# Substitutions in a minibinder against a Maribacter deaminase

This site on the putative cytosine/adenosine deaminase from Maribacter sp. mixes nonpolar side chains with acids and lysines. A binder has to cover the former while accommodating charges of both signs. Every structure and outcome below was computed, and none comes from a binding measurement.

Target sequence: MQSAQNNLNMVNHDFYMAKCIQLAEEAKQNGNTPVGALIVSKDEILGIGRENTRSKKDITRHAEIEAIQNALKKVKSLKGAILYTTHEPCVMCSYVIRHYEIGTVVFGLRSKYIGGKSSEFNLLETENIPIWSQPPSFIEGVLVKECQQLSINN

Starting minibinder, 93 residues: GEEDLERFLRRLRKYKKEQKEEMPEAKKLYKKVAKRRREEGEVSEEESEEMLEEFEEGQEKQMIAEMRRMIRDFFKKEGLPISEEEIEEIIRQ

Co-folded model of the target and the binder:
């Protein structure tokens, strides 16, 4: 059984992931893949994103990309920021995450095929690109049970 | 002018009122998570109540942070100085 202190530390991640899950449900309601994302820095939400690829007819409209783009409207740098997302970022989003020097990536579910951390296309952890900074830190499985429900229940 | 400030302040108060109902499905989900964890023995009853209180505090913190940004943006756009104390006073209203 986890201590009360461990549960209190996880509450901040759960708080943000619960919001990501609501954003994912909203994406689903609009006919898109149920993915939601947030950018957080210094305990402030700087950007939110919903998966919008079908609604916008634009394969680049992933939740992570929208959250990053919206955060950049408020600040000039995302270096060290935290990305929360319901699903492991794909390779496209992984490039963008590394480019903007996101410091921590928190997600619920792994992506089966082109996940940027868990697949053979691991851009999120590579140290082989000399112009990129250190990889982000990772926290997986946050509200994973609730994230699993996004694909099972309409 | 004074009319622009009053209009801004009305917009700010409207925003504050609306934010109390921000993301209601996330709040419902968080309550379900707290209940599940209590029922599964992962947290005590007291810990479950603390989770819900921290959610409410998080919601208020996000609202206040955005209000500060709105106030700073308005005064910067108008070319007017504002102190942190004045910002906090506006938020309290």
């Amino acid at each position: 059984m986890q201590s009360a202190q461990n549960n209190l530390n996880m509450v901040n991640h759960d708080f943000y992931m619960a919001k990501c899950i609501q954003l994912a449900e909203e994406a689903k309601q609009n006919g898109n893949t149920p993915v939601g994302a947030l950018i957080v820095s210094k305990d402030e939400i700087l950007g939110i994103g919903r998966e919008n690829t079908r609604s916008k007819k634009d394969i680049t409209r992933h939740a992570e990309i929208e959250a990053i783009q919206n955060a950049l409207k408020k600040v000039k740098s995302l270096k060290g920021a935290i990305l929360y997302t319901t699903h492991e970022p794909c390779v496209m989003c992984s490039y963008v995450i590394r480019h903007y020097e996101i410091g921590t990536v928190v997600f619920g579910l792994r992506s089966k095929y082109i996940g940027g951390k868990s697949s053979e296309f691991n851009l999120l952890e590579t140290e082989n690109i000399p112009i990129w900074s250190q990889p982000p830190s990772f926290i997986e499985g946050v509200l994973v049970k609730e994230c699993q429900q996004l694909s099972i229940n309409n | 002018g004074e009319e622009d400030l009053e209009r801004f302040l009305r917009r700010l108060r409207k925003y504050k009122k609306e934010q109390k109902e921000e993301m209601p499905e996330a709040k419902k989900l968080y309550k379900k998570v707290a209940k599940r964890r209590r029922e599964e023995g992962e947290v005590s009853e007291e810990e479950s109540e603390e989770m819900l209180e921290e959610f409410e505090e998080g919601q208020e913190k996000q609202m206040i942070a955005e209000m500060r940004r709105m106030i700073r943006d308005f005064f910067k756009k108008e070319g007017l100085p504002i102190s942190e104390e004045e910002i906090e006073e506006i938020i309290r209203q």

Each variant was built on the template, the best design up to that point. Target residues are always marked as such; all others belong to the binder.

## E39G

Glu39, in helix 1, had no lasting contact with the target. In the E39G variant, predicted binding was far weaker than in the starting design, and no reliable bound arrangement emerged. Contacts did not explain this, though glycine's flexibility may have destabilized the helix.

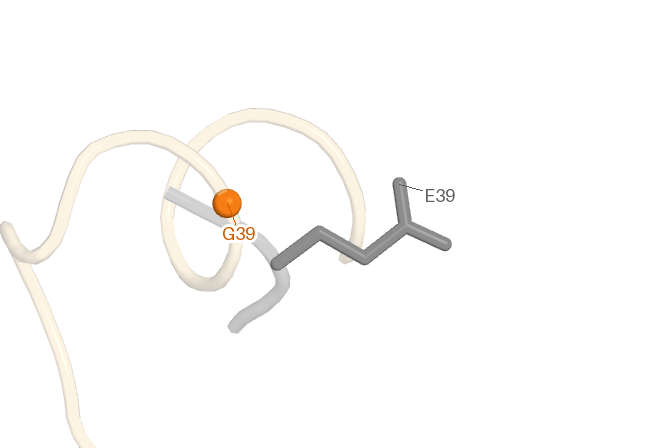
E39G, with no target residue near enough to draw; close-ups show old side chains in gray, new ones in orange and target residues in blue. These views use one predicted model apiece and draw its polar contacts as dashes; only those that persist from model to model count as bonds in the text.

## E54L, G58K and F75Y

In helix 2, Gly58 grazed target Phe15, while Glu54 and Phe75 had no regular partners. Together, the substitutions were predicted to help binding, and this variant became the template.

Leu54 lay against target Leu8 and Val11. Lys58 rested on target Phe15 and Tyr16, hydrogen-bonded to that tyrosine and formed a salt bridge with target Asp43. Tyr75 stayed unengaged. The binder also shifted, withdrawing Met23 and giving Tyr30 a hydrogen bond to target Asp14. Added nonpolar cover and charge pairing probably contributed, but no substitution was isolated.

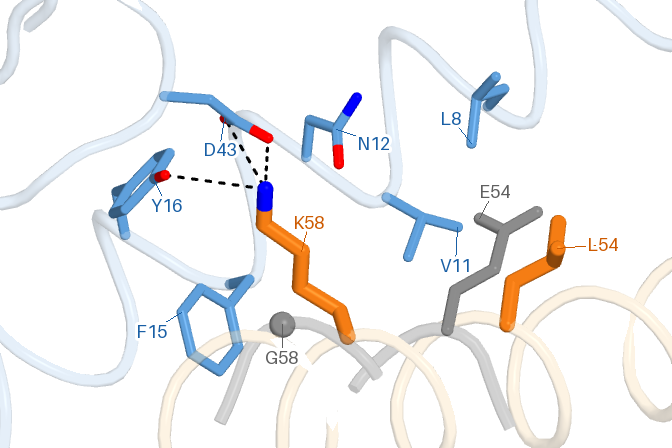
G58K and E54L with target Leu8, Val11, Phe15, Tyr16 and Asp43.

## Y30L

Tyr30, in helix 1, leaned on target Asp14 and hydrogen-bonded to it. Y30L produced weaker predicted binding. Leucine touched target Asp14, Phe15 and Ala18 but had no hydroxyl to offer, and Lys58 lost its hydrogen bond to target Tyr16. The extra packing apparently could not replace these polar interactions.

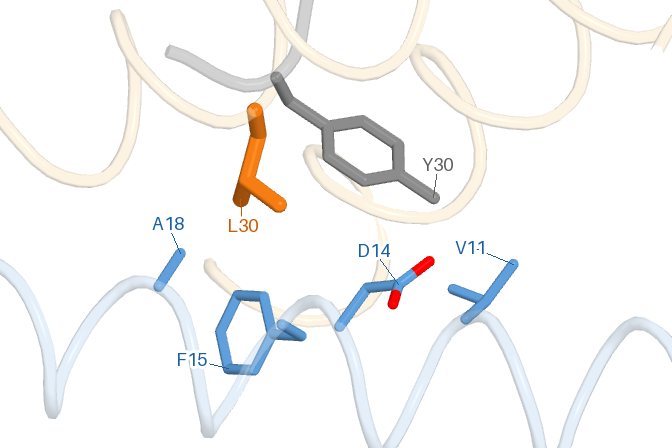
Y30L with target Asp14, Phe15 and Ala18.

## R37F and Q59F

Arg37, in helix 1, lay on target Met10 and paired with target Asp14; Gln59, in helix 2, touched target Phe15. Predicted affinity declined sharply. Each phenylalanine kept its predecessor's packing partner, but the salt bridge vanished. That loss was a plausible cause, although bulk at position 59 could also have mattered.

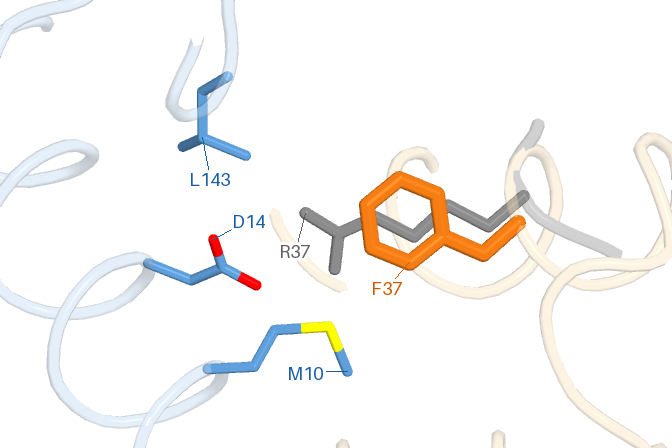
R37F with target Met10, Asp14 and Leu143.

## R36W, R37Y and E47Q

Arg36 and Arg37 formed salt bridges with target Glu146 and Asp14, respectively, and Glu47 in helix 2 brushed target Asn7. With these substitutions, the modelled hold loosened greatly. The binder could not be placed reliably, perhaps because aromatic rings had replaced two anchoring charges at once.

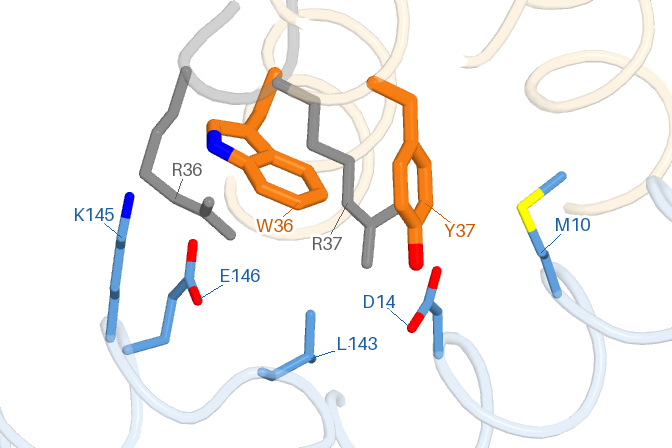
R37Y and R36W with target Met10, Asp14, Lys145 and Glu146.

## R36H, K58F and R69F

Arg36 paired with target Glu146 and Lys58 with target Asp43, while Arg69 in helix 2 sat near the like-charged target Lys74. Computed binding was weaker than in the template. His36 disengaged, Phe58 spread across target Leu8, Val11, Asn12 and Phe15, and Phe69 met target Lys74. The aromatic packing seemingly did not repay the lost salt bridges.

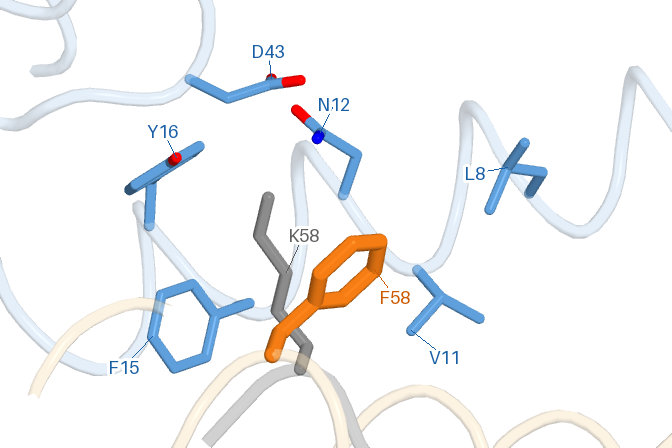
K58F with target Leu8, Val11, Asn12, Phe15 and Asp43.

## F55T

Phe55, in helix 2, covered target Phe15 and Ala18. F55T was predicted to hinder binding. Threonine reached only target Phe15, and Tyr30 left target Asp14 for the surface the ring had covered. The large side chain probably both filled this patch and kept its neighbor positioned.

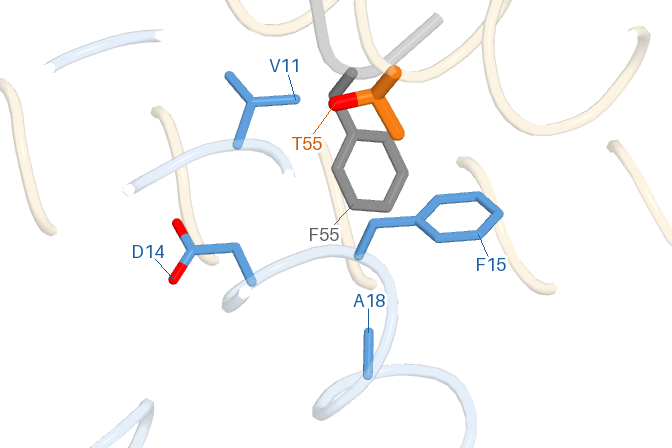
F55T with target Val11, Asp14, Phe15 and Ala18.

## E25S

Glu25, in helix 1, had no persistent target partner in the template. E25S gave tighter predicted binding and was carried forward. Serine had no persistent partner either, so the contacts left the gain unexplained.

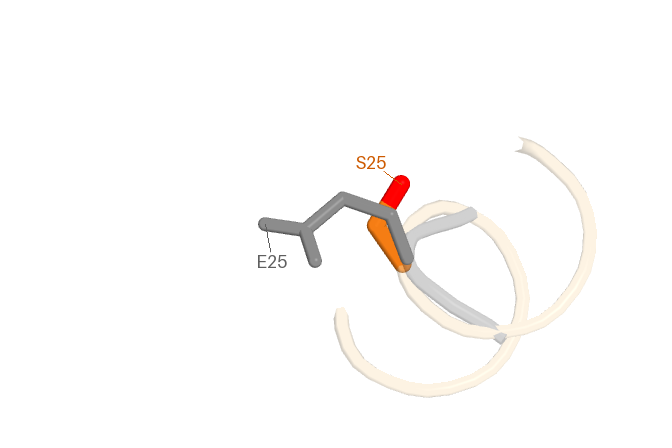
E25S, with no target residue close enough to show.

## Q59A

Gln59 rested against target Phe15. For the Q59A variant, computed affinity declined. Alanine still touched the ring, though presumably with less surface. Farther along the helix, Arg69 lost a salt bridge to target Glu44 that it made in the current template.

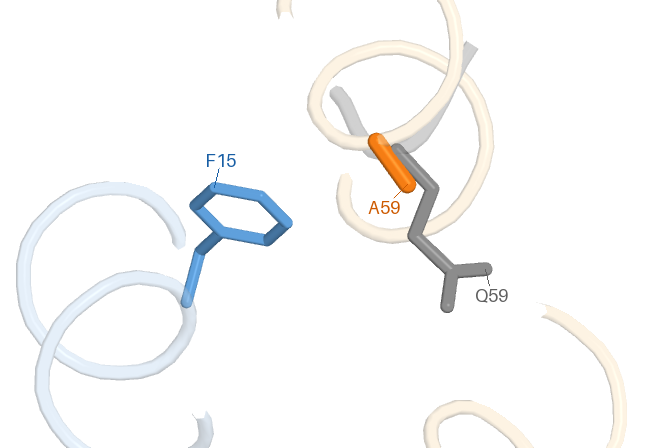
Q59A with target Phe15.

## A26L

Ala26, in helix 1, made no sustained contact in the template. With A26L, the predicted hold was essentially unchanged, and the substitution was not kept. Leucine reached target Ala18, Lys19 and Gln22, and Ser25 hydrogen-bonded to that glutamine. However, Leu29 came off target Ala18, possibly offsetting the gains.

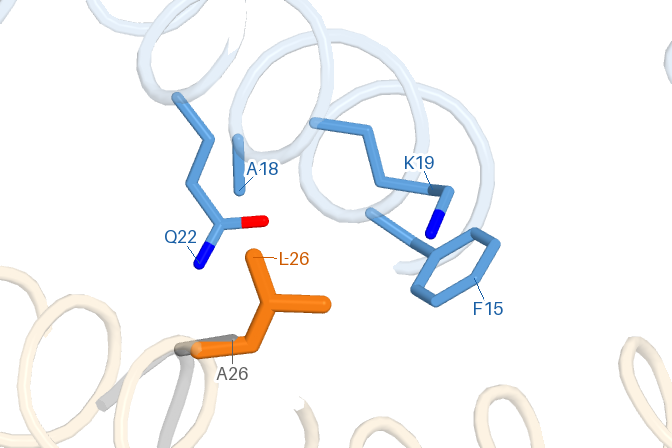
A26L with target Ala18, Lys19 and Gln22.

## R37Q and E47D

Arg37 engaged target Met10 and Asp14, whereas Glu47 only skimmed target Gln2 and Asn7. Modelled binding was weaker than in the template. Asp47 hydrogen-bonded to target Asn7 and the backbone of target Gln2, but Gln37 scarcely reached target Asp14. Losing that salt bridge likely outweighed the new hydrogen bonds.

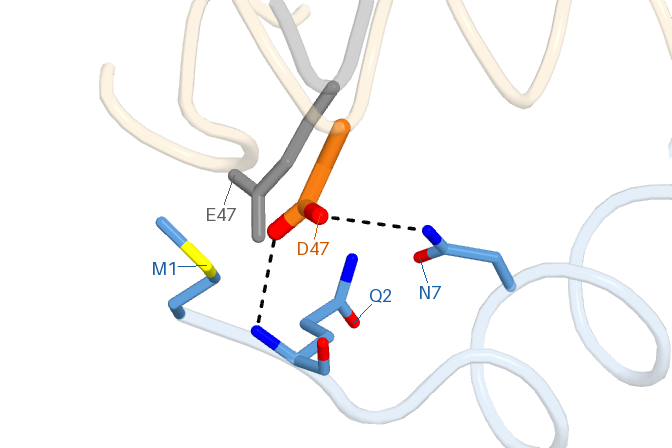
E47D with target Met1, Gln2 and Asn7.

## E22N and K58M

Glu22, in helix 1, lightly touched target Gln22; Lys58 engaged target Phe15, Tyr16 and Asp43. The pair of substitutions hindered predicted binding. Asn22 found no stable partner, and Met58 settled on target Val11, Asn12 and Phe15. Methionine resembles lysine's stalk without its charged tip, suggesting that the tip mattered, although E22N was not tested separately.

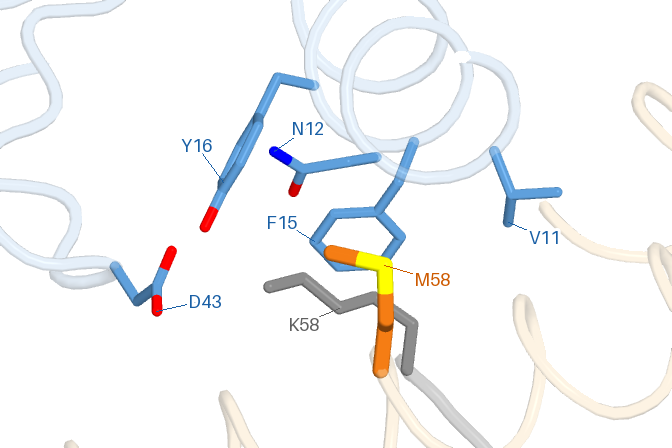
K58M with target Val11, Asn12, Phe15, Tyr16 and Asp43.

## R37M, Q59D and R69N

Arg37 and Arg69 paired with target Asp14 and Glu44, respectively, and Gln59 lay on target Phe15. The combination produced much weaker predicted binding. Asp59 kept the ring contact, but Met37 and Asn69 made only glancing ones. Removing two positive charges and adding a negative one probably suited these target acids poorly.

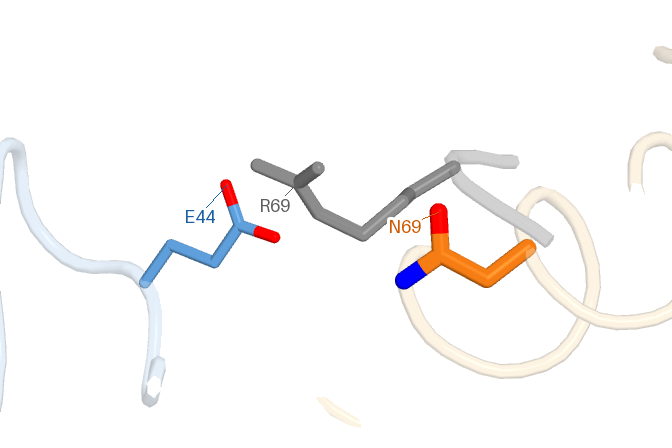
R69N with target Glu44.

## M51A, K58N and Q62E

Along helix 2, Met51 covered target Asn7, Met10 and Val11. Lys58 and Gln62 both hydrogen-bonded to target Tyr16 and engaged target Asp43, at its side chain and backbone respectively. Predicted affinity declined. Ala51 hardly reached target Val11, while Asn58 and Glu62 stayed on target Phe15 without those polar links. Lost packing, lost bonds or the added acid could each have contributed.

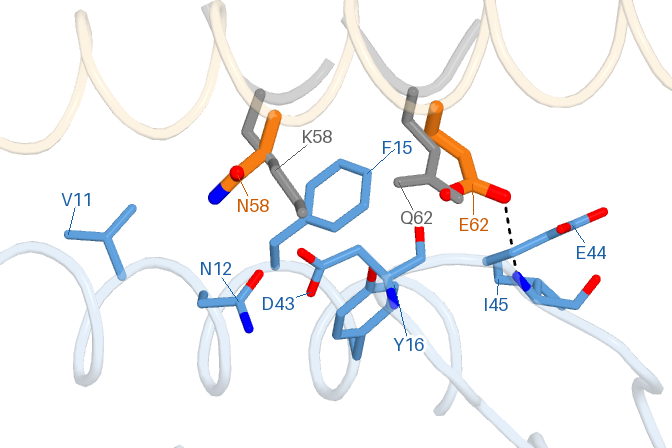
Q62E and K58N with target Phe15, Tyr16, Asp43 and Ile45.

## Q59L

Gln59 contacted only target Phe15. With Q59L, the modelled hold stayed about the same, and the template was retained. Leucine kept that contact, while the Lys58 hydrogen bond moved from target Tyr16 to target Asn12. Taken with Q59A, this suggested that side-chain size mattered more here than the amide.

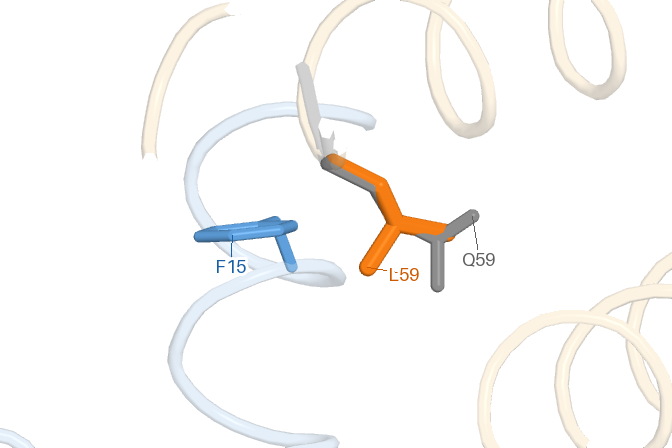
Q59L with target Phe15.

## R36K, E47F and R69W

Arg36 and Arg69 paired with target Glu146 and Glu44, respectively, and Glu47 grazed target Gln2 and Asn7. Predicted binding was weaker than in the template. Phe47 met target Asn7 and Val11, and Trp69 met target Lys74, but both salt bridges disappeared, as did one between Glu40 and target Lys145. Lys36 remained near that like-charged target lysine, hinting that pairing with the acid required arginine's reach.

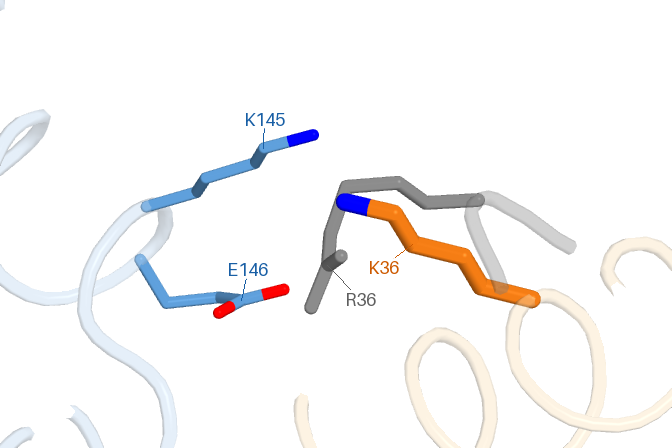
R36K with target Lys145 and Glu146.

## A26L and E66Q

Ala26 was unengaged, and Glu66 in helix 2 sat close to another acid, target Glu44. With both substitutions, the predicted hold tightened, and the variant became the template.

Leu26 again covered target Ala18, Lys19 and Gln22. Gln66 lay against target Ile45 and hydrogen-bonded to its backbone. Because A26L alone had been neutral, the gain pointed to E66Q, by itself or in concert with Leu26. The amide probably relieved repulsion while supplying a hydrogen-bond donor.

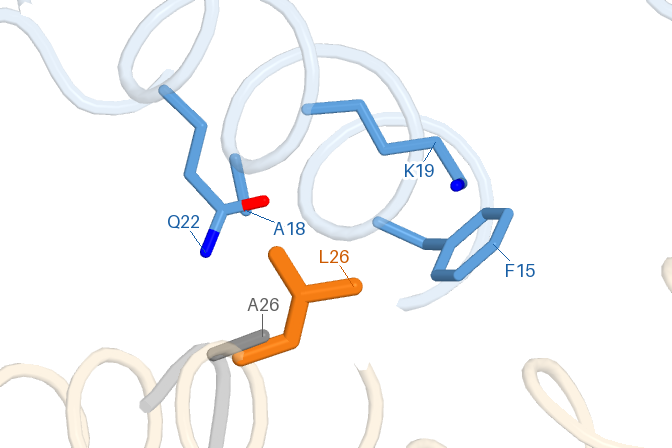
A26L with target Phe15, Ala18, Lys19 and Gln22.

## E25S, A26L, E54L, G58K, E66Q and F75Y together

This last template was the best design overall, with predicted binding far better than at the start.

Final sequence: GEEDLERFLRRLRKYKKEQKEEMPSLKKLYKKVAKRRREEGEVSEEESEEMLELFEEKQEKQMIAQMRRMIRDFYKKEGLPISEEEIEEIIRQ

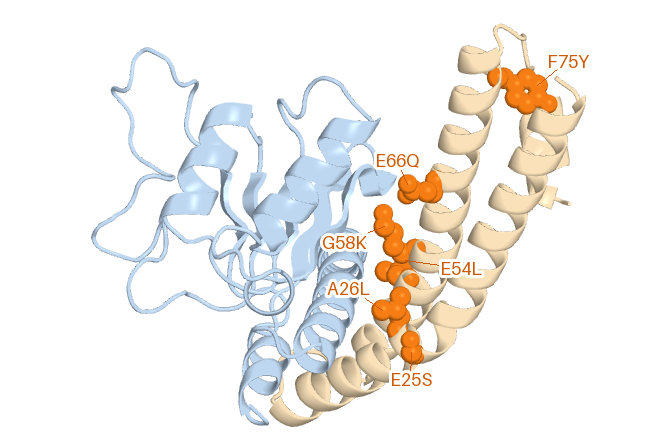
The final complex, with the target pale blue, the binder pale orange and side chains that differ from the start as orange spheres.

The predictions favored nonpolar cover of the target helix bearing Val11 and Phe15. Met51, Leu54 and Phe55 supplied it, with the clearest evidence for the large ring at 55. Position 59 accepted glutamine or leucine but fared worse with alanine.

Around that patch, they favored matched polar partners: Tyr30 and Arg37 for target Asp14, Lys58 for target Tyr16 and Asp43, Arg36 for target Glu146, and Arg69 for target Glu44. Neutral amides at 62 and 66 suited the backbone of target Asp43 and Ile45. Support for the individual salt bridges and for Gln62 came only from combined substitutions.

The predictions argued against glycine at 39, an acid beside target Glu44, and giving up salt bridges or the Tyr30 hydrogen bond in exchange for more nonpolar contact.